Designing an antibody Fv against a Micromonospora flavin reductase

The target is a flavin reductase from Micromonospora, possibly just one domain of it. Its sequence is: MSVPHTPLRPLWLCRSCAAPWPCAPARLRLLQEYADDRVTLLVHLGGMLHDAAGELHRLHPDDGPTPTQLFTRFLGWAMRSTHPDRVPYPKI

The site is mostly a loop near the N-terminus, together with parts of nearby helices. The binder is an antibody Fv that starts as: VH: QVQLQQWGAGLLKPSETLSLTCAVYGGSLSDSNLSWIRQPPGKGLEWIGEIHDGEIINYNPSLKSRVTMSVDTSKNQFSLKVSSVTAADTAVYFCARSSEEDAGKEVWGKGTTVTVSS VL: QSVLTQPPSASGTPGQRVSISCSGSSSNTGLVFVWWYQQLPGTAPKLLIFQNDQRPSGVPDRFSGSKSGTSASLAISGLRSEDEADYYCAAIYTYWGGRVFGTGTKVTVL

Predicted complex (target, then binder):
Amino acid sequence: MSVPHTPLRPLWLCRSCAAPWPCAPARLRLLQEYADDRVTLLVHLGGMLHDAAGELHRLHPDDGPTPTQLFTRFLGWAMRSTHPDRVPYPKI
Amino acid sequence: QVQLQQWGAGLLKPSETLSLTCAVYGGSLSDSNLSWIRQPPGKGLEWIGEIHDGEIINYNPSLKSRVTMSVDTSKNQFSLKVSSVTAADTAVYFCARSSEEDAGKEVWGKGTTVTVSS
Amino acid sequence: QSVLTQPPSASGTPGQRVSISCSGSSSNTGLVFVWWYQQLPGTAPKLLIFQNDQRPSGVPDRFSGSKSGTSASLAISGLRSEDEADYYCAAIYTYWGGRVFGTGTKVTVL
Repeated sequence: MSVPHTPLRPLWLCRSCAAPWPCAPARLRLLQEYADDRVTLLVHLGGMLHDAAGELHRLHPDDGPTPTQLFTRFLGWAMRSTHPDRVPYPKI
Repeated sequence: QVQLQQWGAGLLKPSETLSLTCAVYGGSLSDSNLSWIRQPPGKGLEWIGEIHDGEIINYNPSLKSRVTMSVDTSKNQFSLKVSSVTAADTAVYFCARSSEEDAGKEVWGKGTTVTVSS
Repeated sequence: QSVLTQPPSASGTPGQRVSISCSGSSSNTGLVFVWWYQQLPGTAPKLLIFQNDQRPSGVPDRFSGSKSGTSASLAISGLRSEDEADYYCAAIYTYWGGRVFGTGTKVTVL
């Protein structure tokens, strides 16, 4: 029985592939689950980013991920348009 | 079967920039963990950094200030640059790829010997 | 930085069982997702064990891995002359998802 691609907290590594969550299989599943509802997906991922930021800071208070790194990991891939009629966001 | 082919300049002077490239055959960059690892002569392995899903890049903190990794999706390649090299950067450099779908599918390049002269 | 400590060498005669330990020094997370690699002389490392105790396709079942807390072990049963190599553990240890490698163990077949 395969292990699902869900986060192993507090490290936020994928239980199945050990990559930083969300890994590619998790991202694909999230895009399918929230098909054509990008706002709800971003709200969901924002909540997970908030939890990960706190937990990763607790593990690595001096050298944990920056806000830019967390944004790229949790939100950046979901904000970039692969649809022909979407406009890319400028990076912060 | 995924295969890796790597190349780059093998002889450098101090202060130059090391530049290595790894091509991925038979696999995607976007569903993988792509790595660079080095091994100084007669010594152990040191992880330099990883690219996750073709876009998330994490570096070994001890090397982060001098290292840049990048992806060229049009060529299915990923690259390593190490700036301001010294003799301490003399090593065999390996690229590696693992599948996020199957963590047991991991392949390594054959290595590129890099020598930094004095 | 944290170090994964391995004995510098191990030896056995053909048919024997050899075990290699891998110990972490940090107490904050323990070992998470342990790998083992075989490096034959003059070659790139080859994955033997992933996710603590799983073997990739094509790796003989005489190679086995285990993990307990901050320690991990690779066992080679039925030792063969072709097993003479350097062996490295690695583990996920930091938030950046990279591997920290062990110090390496040279296995000699007597």

Numbering runs sequentially along each chain, without an antibody numbering scheme. Every structure and binding outcome here comes from computation, and none is measured.

In the starting model, the heavy chain covers target C17, A19, P20, A24 and P25 and reaches R27, R73 and R80. The light chain meets target L8, L11, L13, S16, A18, H60 and D63. This design is the first running best.

1. The heavy chain takes S to K at position 30, N to E at position 33 and I to W at position 56. Together, these edits are a large predicted setback for binding. Beforehand, heavy-chain S30 grazes target A24, N33 grazes target C17 and A19, and I56 rests against target R73. The variant cannot be placed reliably, so there are no new contacts to interpret and no single edit to blame.

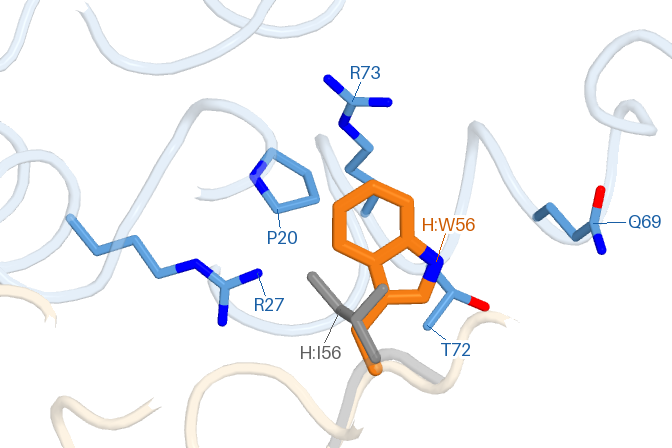
Heavy-chain I to W at position 56 near target P20, R27 and R73, with the old side chain gray, the new one orange and target residues blue. Throughout, dashed lines are the polar contacts of just the one model drawn; a bond that most other predictions lack is treated as absent in the text.

2. For the variant with G to M at light-chain position 97, predicted affinity improves. Glycine has no lasting contact, whereas methionine lies against target H60, plausibly because its long, flexible side chain can reach the ring. Light-chain Q51 also gains packing with target S16, while light-chain Y95 loses its packing with H60 and heavy-chain D53 loses its hydrogen bond and packing at target A24. This becomes the running best.

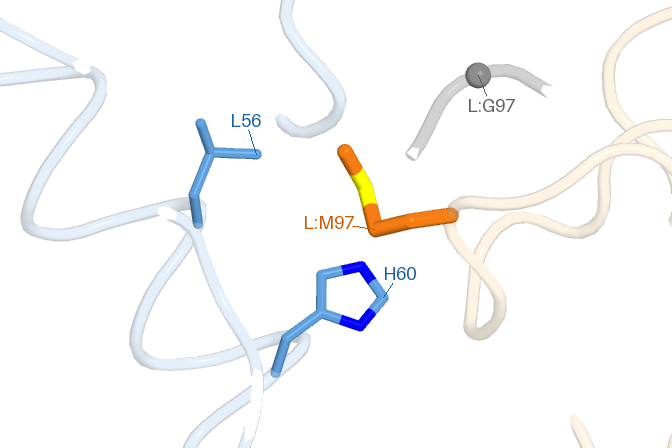
Light-chain G to M at position 97, with target L56 and H60.

3. With D to N at heavy-chain position 102, the binder is expected to grip the target about the same. Neither residue makes a persistent contact, which probably explains why removing the charge matters so little. The edit is not kept.

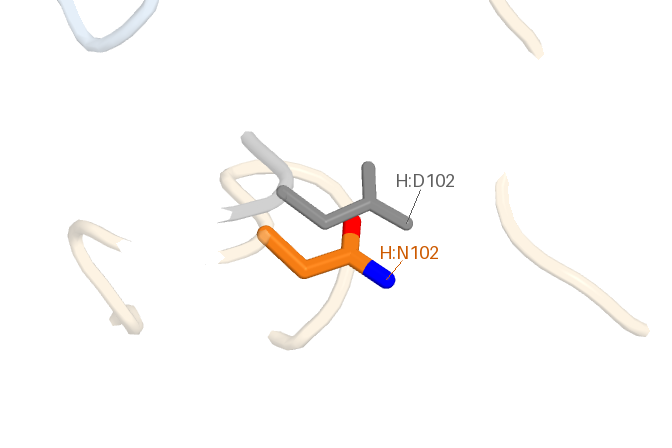
Heavy-chain D to N at position 102, with no target residue close enough to draw.

4. Introduced into the heavy chain, D to L at position 31, E to R at position 101 and A to L at position 103 are a major setback for modelled binding. L31 sits more firmly on target A24 than the aspartate does, and L103 preserves alanine's contact with target C17. However, R101 only skims target P25 and L28, where E101 packs against P25. Contacts elsewhere with target L8, R15 and A19 also disappear. The loss at P25 may contribute, but the edits are not separated, and all are dropped.

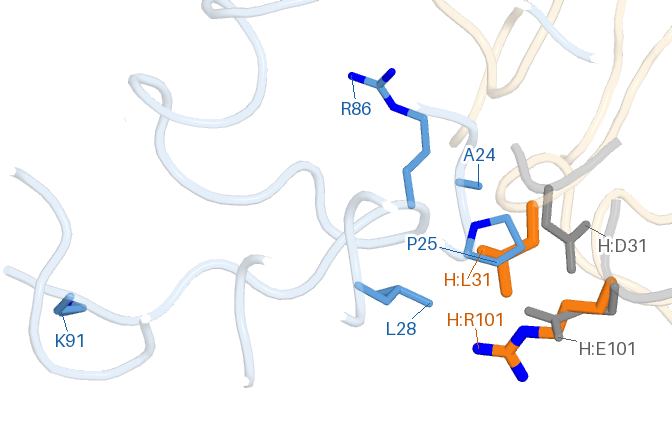
Heavy-chain D to L at position 31 and E to R at position 101, with target A24, P25 and L28.

5. For E to Q at heavy-chain position 100, computed affinity holds steady. Glutamine retains the packing with target C17 and P25 and the hydrogen bond to the A24 backbone. It gives up target A19, which heavy-chain H52 picks up. The negative charge therefore seems dispensable, though the running best keeps E100.

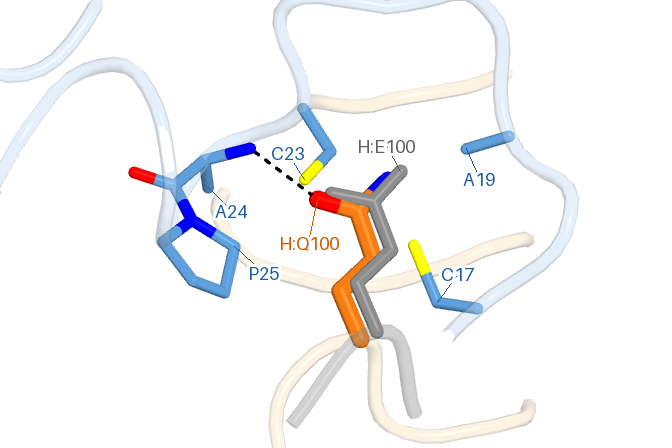
Heavy-chain E to Q at position 100, with target C17, A19, A24 and P25.

6. With H to M at heavy-chain position 52, E to I at heavy-chain position 100 and M to Q at light-chain position 97, the predicted grip is far worse. The original residues contact target P20, the stretch from C17 to P25, and H60, respectively, so several parts of the interface change at once. No dependable pose emerges to show which matters most, and nothing carries forward.

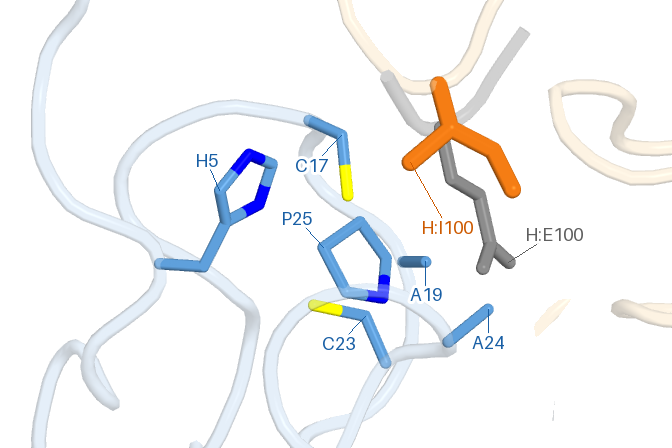
Heavy-chain E to I at position 100, with target C17, A19, A24 and P25.

7. Introducing A to H at heavy-chain position 103 is a predicted setback. Alanine simply rests on target C17, while histidine packs against S16 and C17 and hydrogen-bonds to their backbones. Light-chain Q51, meanwhile, loses its packing with S16. The larger ring may compete with that neighbor for space, but the contacts alone do not explain the decline. A103 stays.

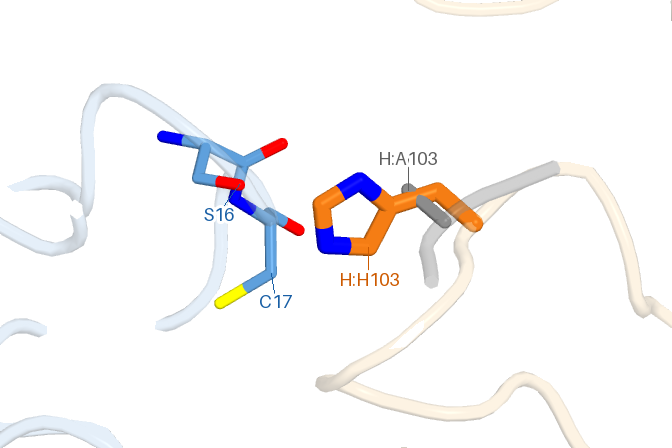
Heavy-chain A to H at position 103, with target S16 and C17.

8. For the design with I to E at heavy-chain position 56, F to H at light-chain position 33 and W to F at light-chain position 96, predicted affinity falls sharply. In the running best, I56 meets target R73, F33 covers target L8, L13, R15 and A18, and W96 brushes target H60. Making the first two more polar could spoil their packing, but without a trustworthy pose that remains a guess. The edits are discarded.

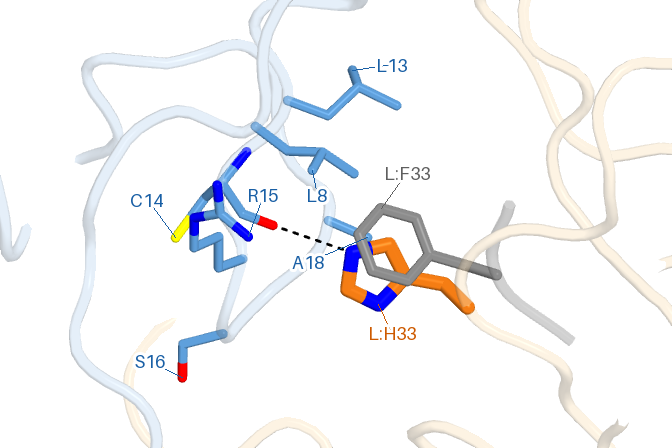
Light-chain F to H at position 33, with target L8, L13, R15 and A18.

9. With E to F at heavy-chain position 100, the modelled binder grips far worse. Phenylalanine packs against target C17, A24 and P25 but leaves A19. The hydrogen bond to the A24 backbone survives, necessarily through the binder's main chain. The pose shifts, heavy-chain H52 and D53 gain packing, and light-chain Q51 loses its packing with target S16. The bulky ring may fit only by displacing the binder. E100 remains.

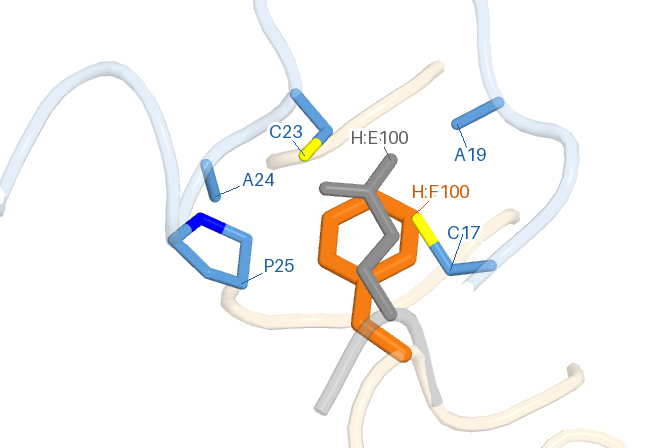
Heavy-chain E to F at position 100, with target C17, A19, A24 and P25.

10. Introduced into this binder, D to N at heavy-chain position 53 is a predicted improvement. Both residues make only glancing contact with target P22, C23, A24 and R27, so the contacts offer no explanation. One possibility is that a neutral amide is easier to shield partly from water than a carboxylate. This design becomes the running best, carrying light-chain M97 along.

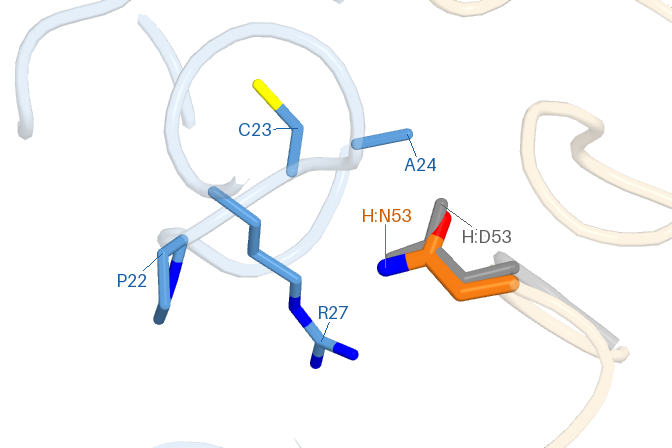
Heavy-chain D to N at position 53, with target P22, C23, A24 and R27.

11. For N to K at heavy-chain position 58, expected affinity is essentially unchanged. Either side chain just grazes target P20, suggesting a peripheral position with room for added length and charge. The edit is left out.

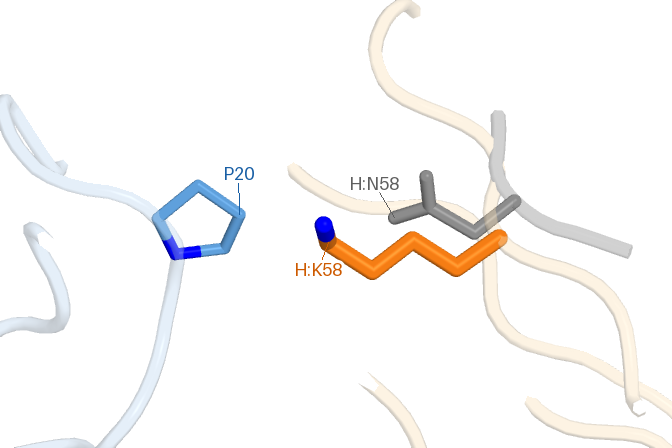
Heavy-chain N to K at position 58, with target P20.

12. With H to Y at heavy-chain position 52, the computed grip is about the same. Histidine lies against target P20, and the larger tyrosine ring extends that contact to A19. Either aromatic side chain appears to suit this small nonpolar patch, and the running best keeps H52.

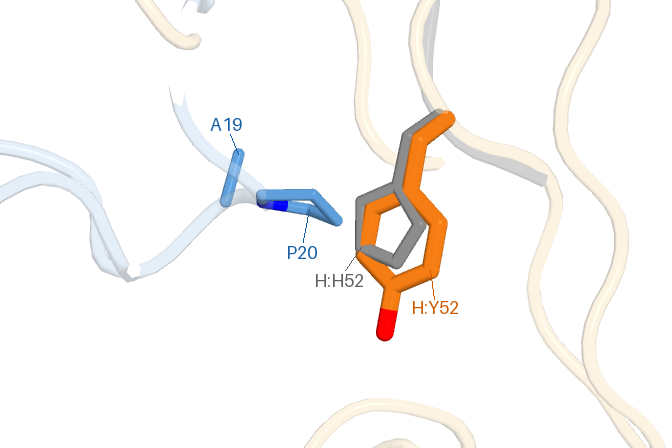
Heavy-chain H to Y at position 52, with target A19 and P20.

13. On its own, E to I at heavy-chain position 100 is a severe setback for predicted binding. Glutamate fits against target C17, A19, C23 and P25 and hydrogen-bonds to the A24 backbone, while the isoleucine variant has no reliable placement. Since glutamine is tolerated and phenylalanine is not, the position seems to need a slender, flexible, polar side chain. This edit could also be enough to account for design 6, and it is dropped.

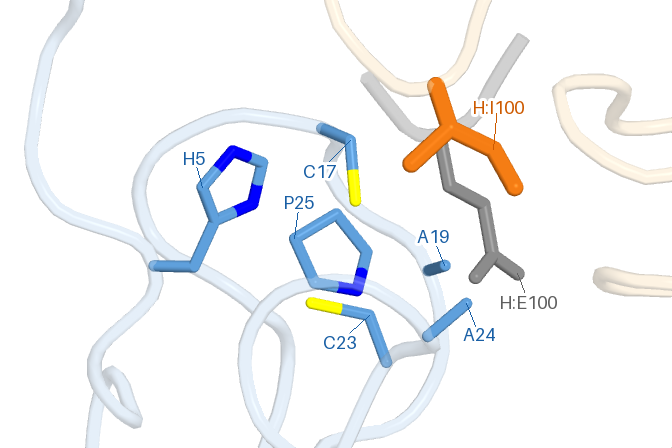
Heavy-chain E to I at position 100, with target C17, A19, C23, A24 and P25.

14. For F to I at light-chain position 33, modelled affinity declines. Phenylalanine spans target L8, L13, R15 and A18, whereas isoleucine reaches only A18. Both are hydrophobic, so the breadth of the ring is probably what counts. F33 is retained.

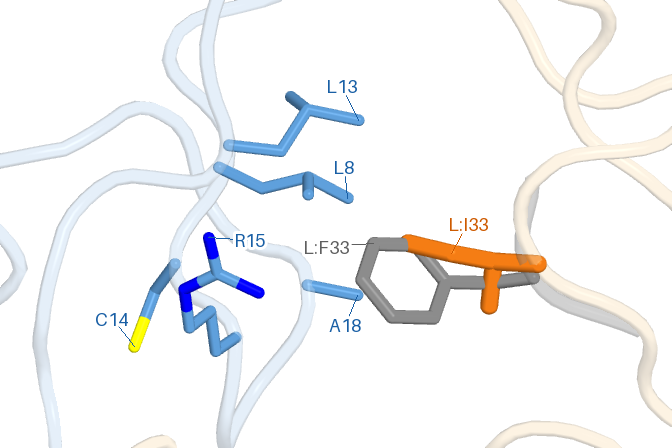
Light-chain F to I at position 33, with target L8, L13, R15 and A18.

15. With Y to F at light-chain position 95, the binder is predicted to hold on about as well. Tyrosine packs against target L13 and R73, hydrogen-bonds to R73, and bonds to target H60 through its own backbone. Phenylalanine merely brushes target L59 and H60. The lost contacts apparently contribute little overall, but the edit is not adopted.

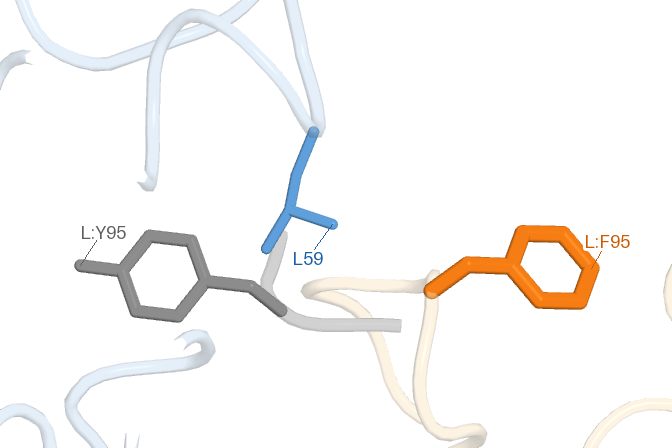
Light-chain Y to F at position 95, with target L59.

16. Introduced together, H to Y at heavy-chain position 52, T to S at light-chain position 94 and Y to R at light-chain position 95 improve predicted binding. Y52 again covers target A19 as well as P20. S94 gives up threonine's packing with target H60 and only skims L11, and R95 trades tyrosine's contacts for faint ones with target L11, L59 and H60. Elsewhere, heavy-chain N33 gains a hydrogen bond to the target C17 backbone, and light-chain V32 moves from target L11 to L8. Heavy-chain E100 loses target C23, and light-chain Q51 loses a bond to the target R15 backbone. Y52 alone is neutral, so the light-chain edits or the combination presumably matter, perhaps by letting the loops resettle. All three enter the running best.

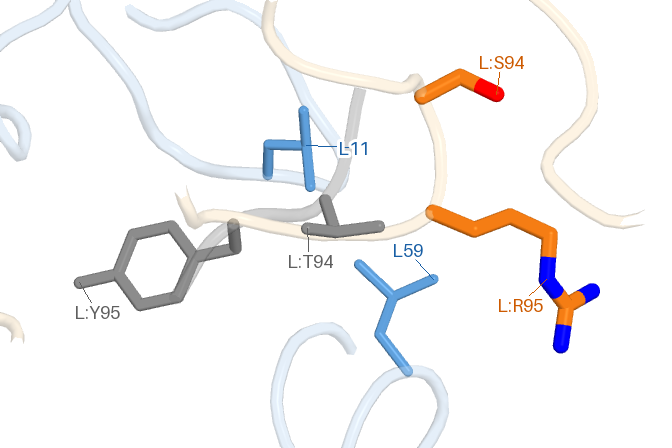
Light-chain Y to R at position 95 and T to S at position 94, with target L11 and L59.

17. For the design with N to W at heavy-chain position 53, E to I at heavy-chain position 101 and Q to W at light-chain position 51, computed affinity drops steeply. W53 replaces glancing contacts with packing against target A24 and V87, while I101 keeps little of glutamate's contact with target P25. W51 retains packing and a backbone bond at target S16 and reaches C17, but loses the bond to the serine side chain. Heavy-chain N33 also loses its bond to target C17, and light-chain V32 returns to target L11. The added bulk may not repay these losses, though no edit is isolated. None is kept.

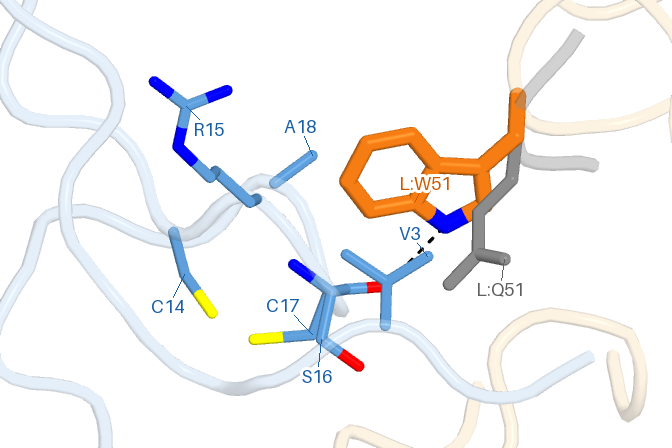
Light-chain Q to W at position 51, with target R15, S16 and C17.

The overall best is design 16, which has a confidently modelled interface and is predicted to bind far better than the start. It carries the new residues Y52 and N53 in the heavy chain and S94, R95 and M97 in the light chain.

Its sequence is: VH: QVQLQQWGAGLLKPSETLSLTCAVYGGSLSDSNLSWIRQPPGKGLEWIGEIYNGEIINYNPSLKSRVTMSVDTSKNQFSLKVSSVTAADTAVYFCARSSEEDAGKEVWGKGTTVTVSS VL: QSVLTQPPSASGTPGQRVSISCSGSSSNTGLVFVWWYQQLPGTAPKLLIFQNDQRPSGVPDRFSGSKSGTSASLAISGLRSEDEADYYCAAIYSRWMGRVFGTGTKVTVL

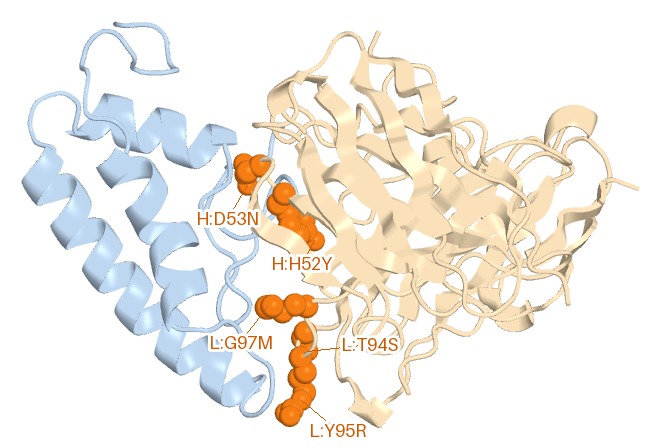
The final complex, with the target pale blue, the binder pale orange and side chains that differ from the start as orange spheres.

Against this target, the predictions favor a close fit along the stretch from L8 to P25. Heavy-chain position 100 does best with a flexible polar residue, E or Q, against target C17 and P25. Light-chain position 33 favors a broad nonpolar ring over target L8, L13, R15 and A18. Methionine at light-chain position 97, reaching target H60, and neutral asparagine at heavy-chain position 53 each improve predicted binding as single edits.

Heavy-chain position 52 accepts H or Y over target P20, and heavy-chain position 103 prefers small alanine to histidine. The final model also uses hydrogen bonds from heavy-chain N33 and light-chain Q51 to target C17 and S16, respectively, and packing from heavy-chain I56 and E101, though these positions are only edited in groups. The salt bridge from heavy-chain E55 to target R27 goes untested.

The predictions argue against bulky or branched hydrophobic residues at heavy-chain position 100, against trading the ring at light-chain position 33 for a smaller aliphatic group, and against enlarging a side chain merely because it would touch more of the target.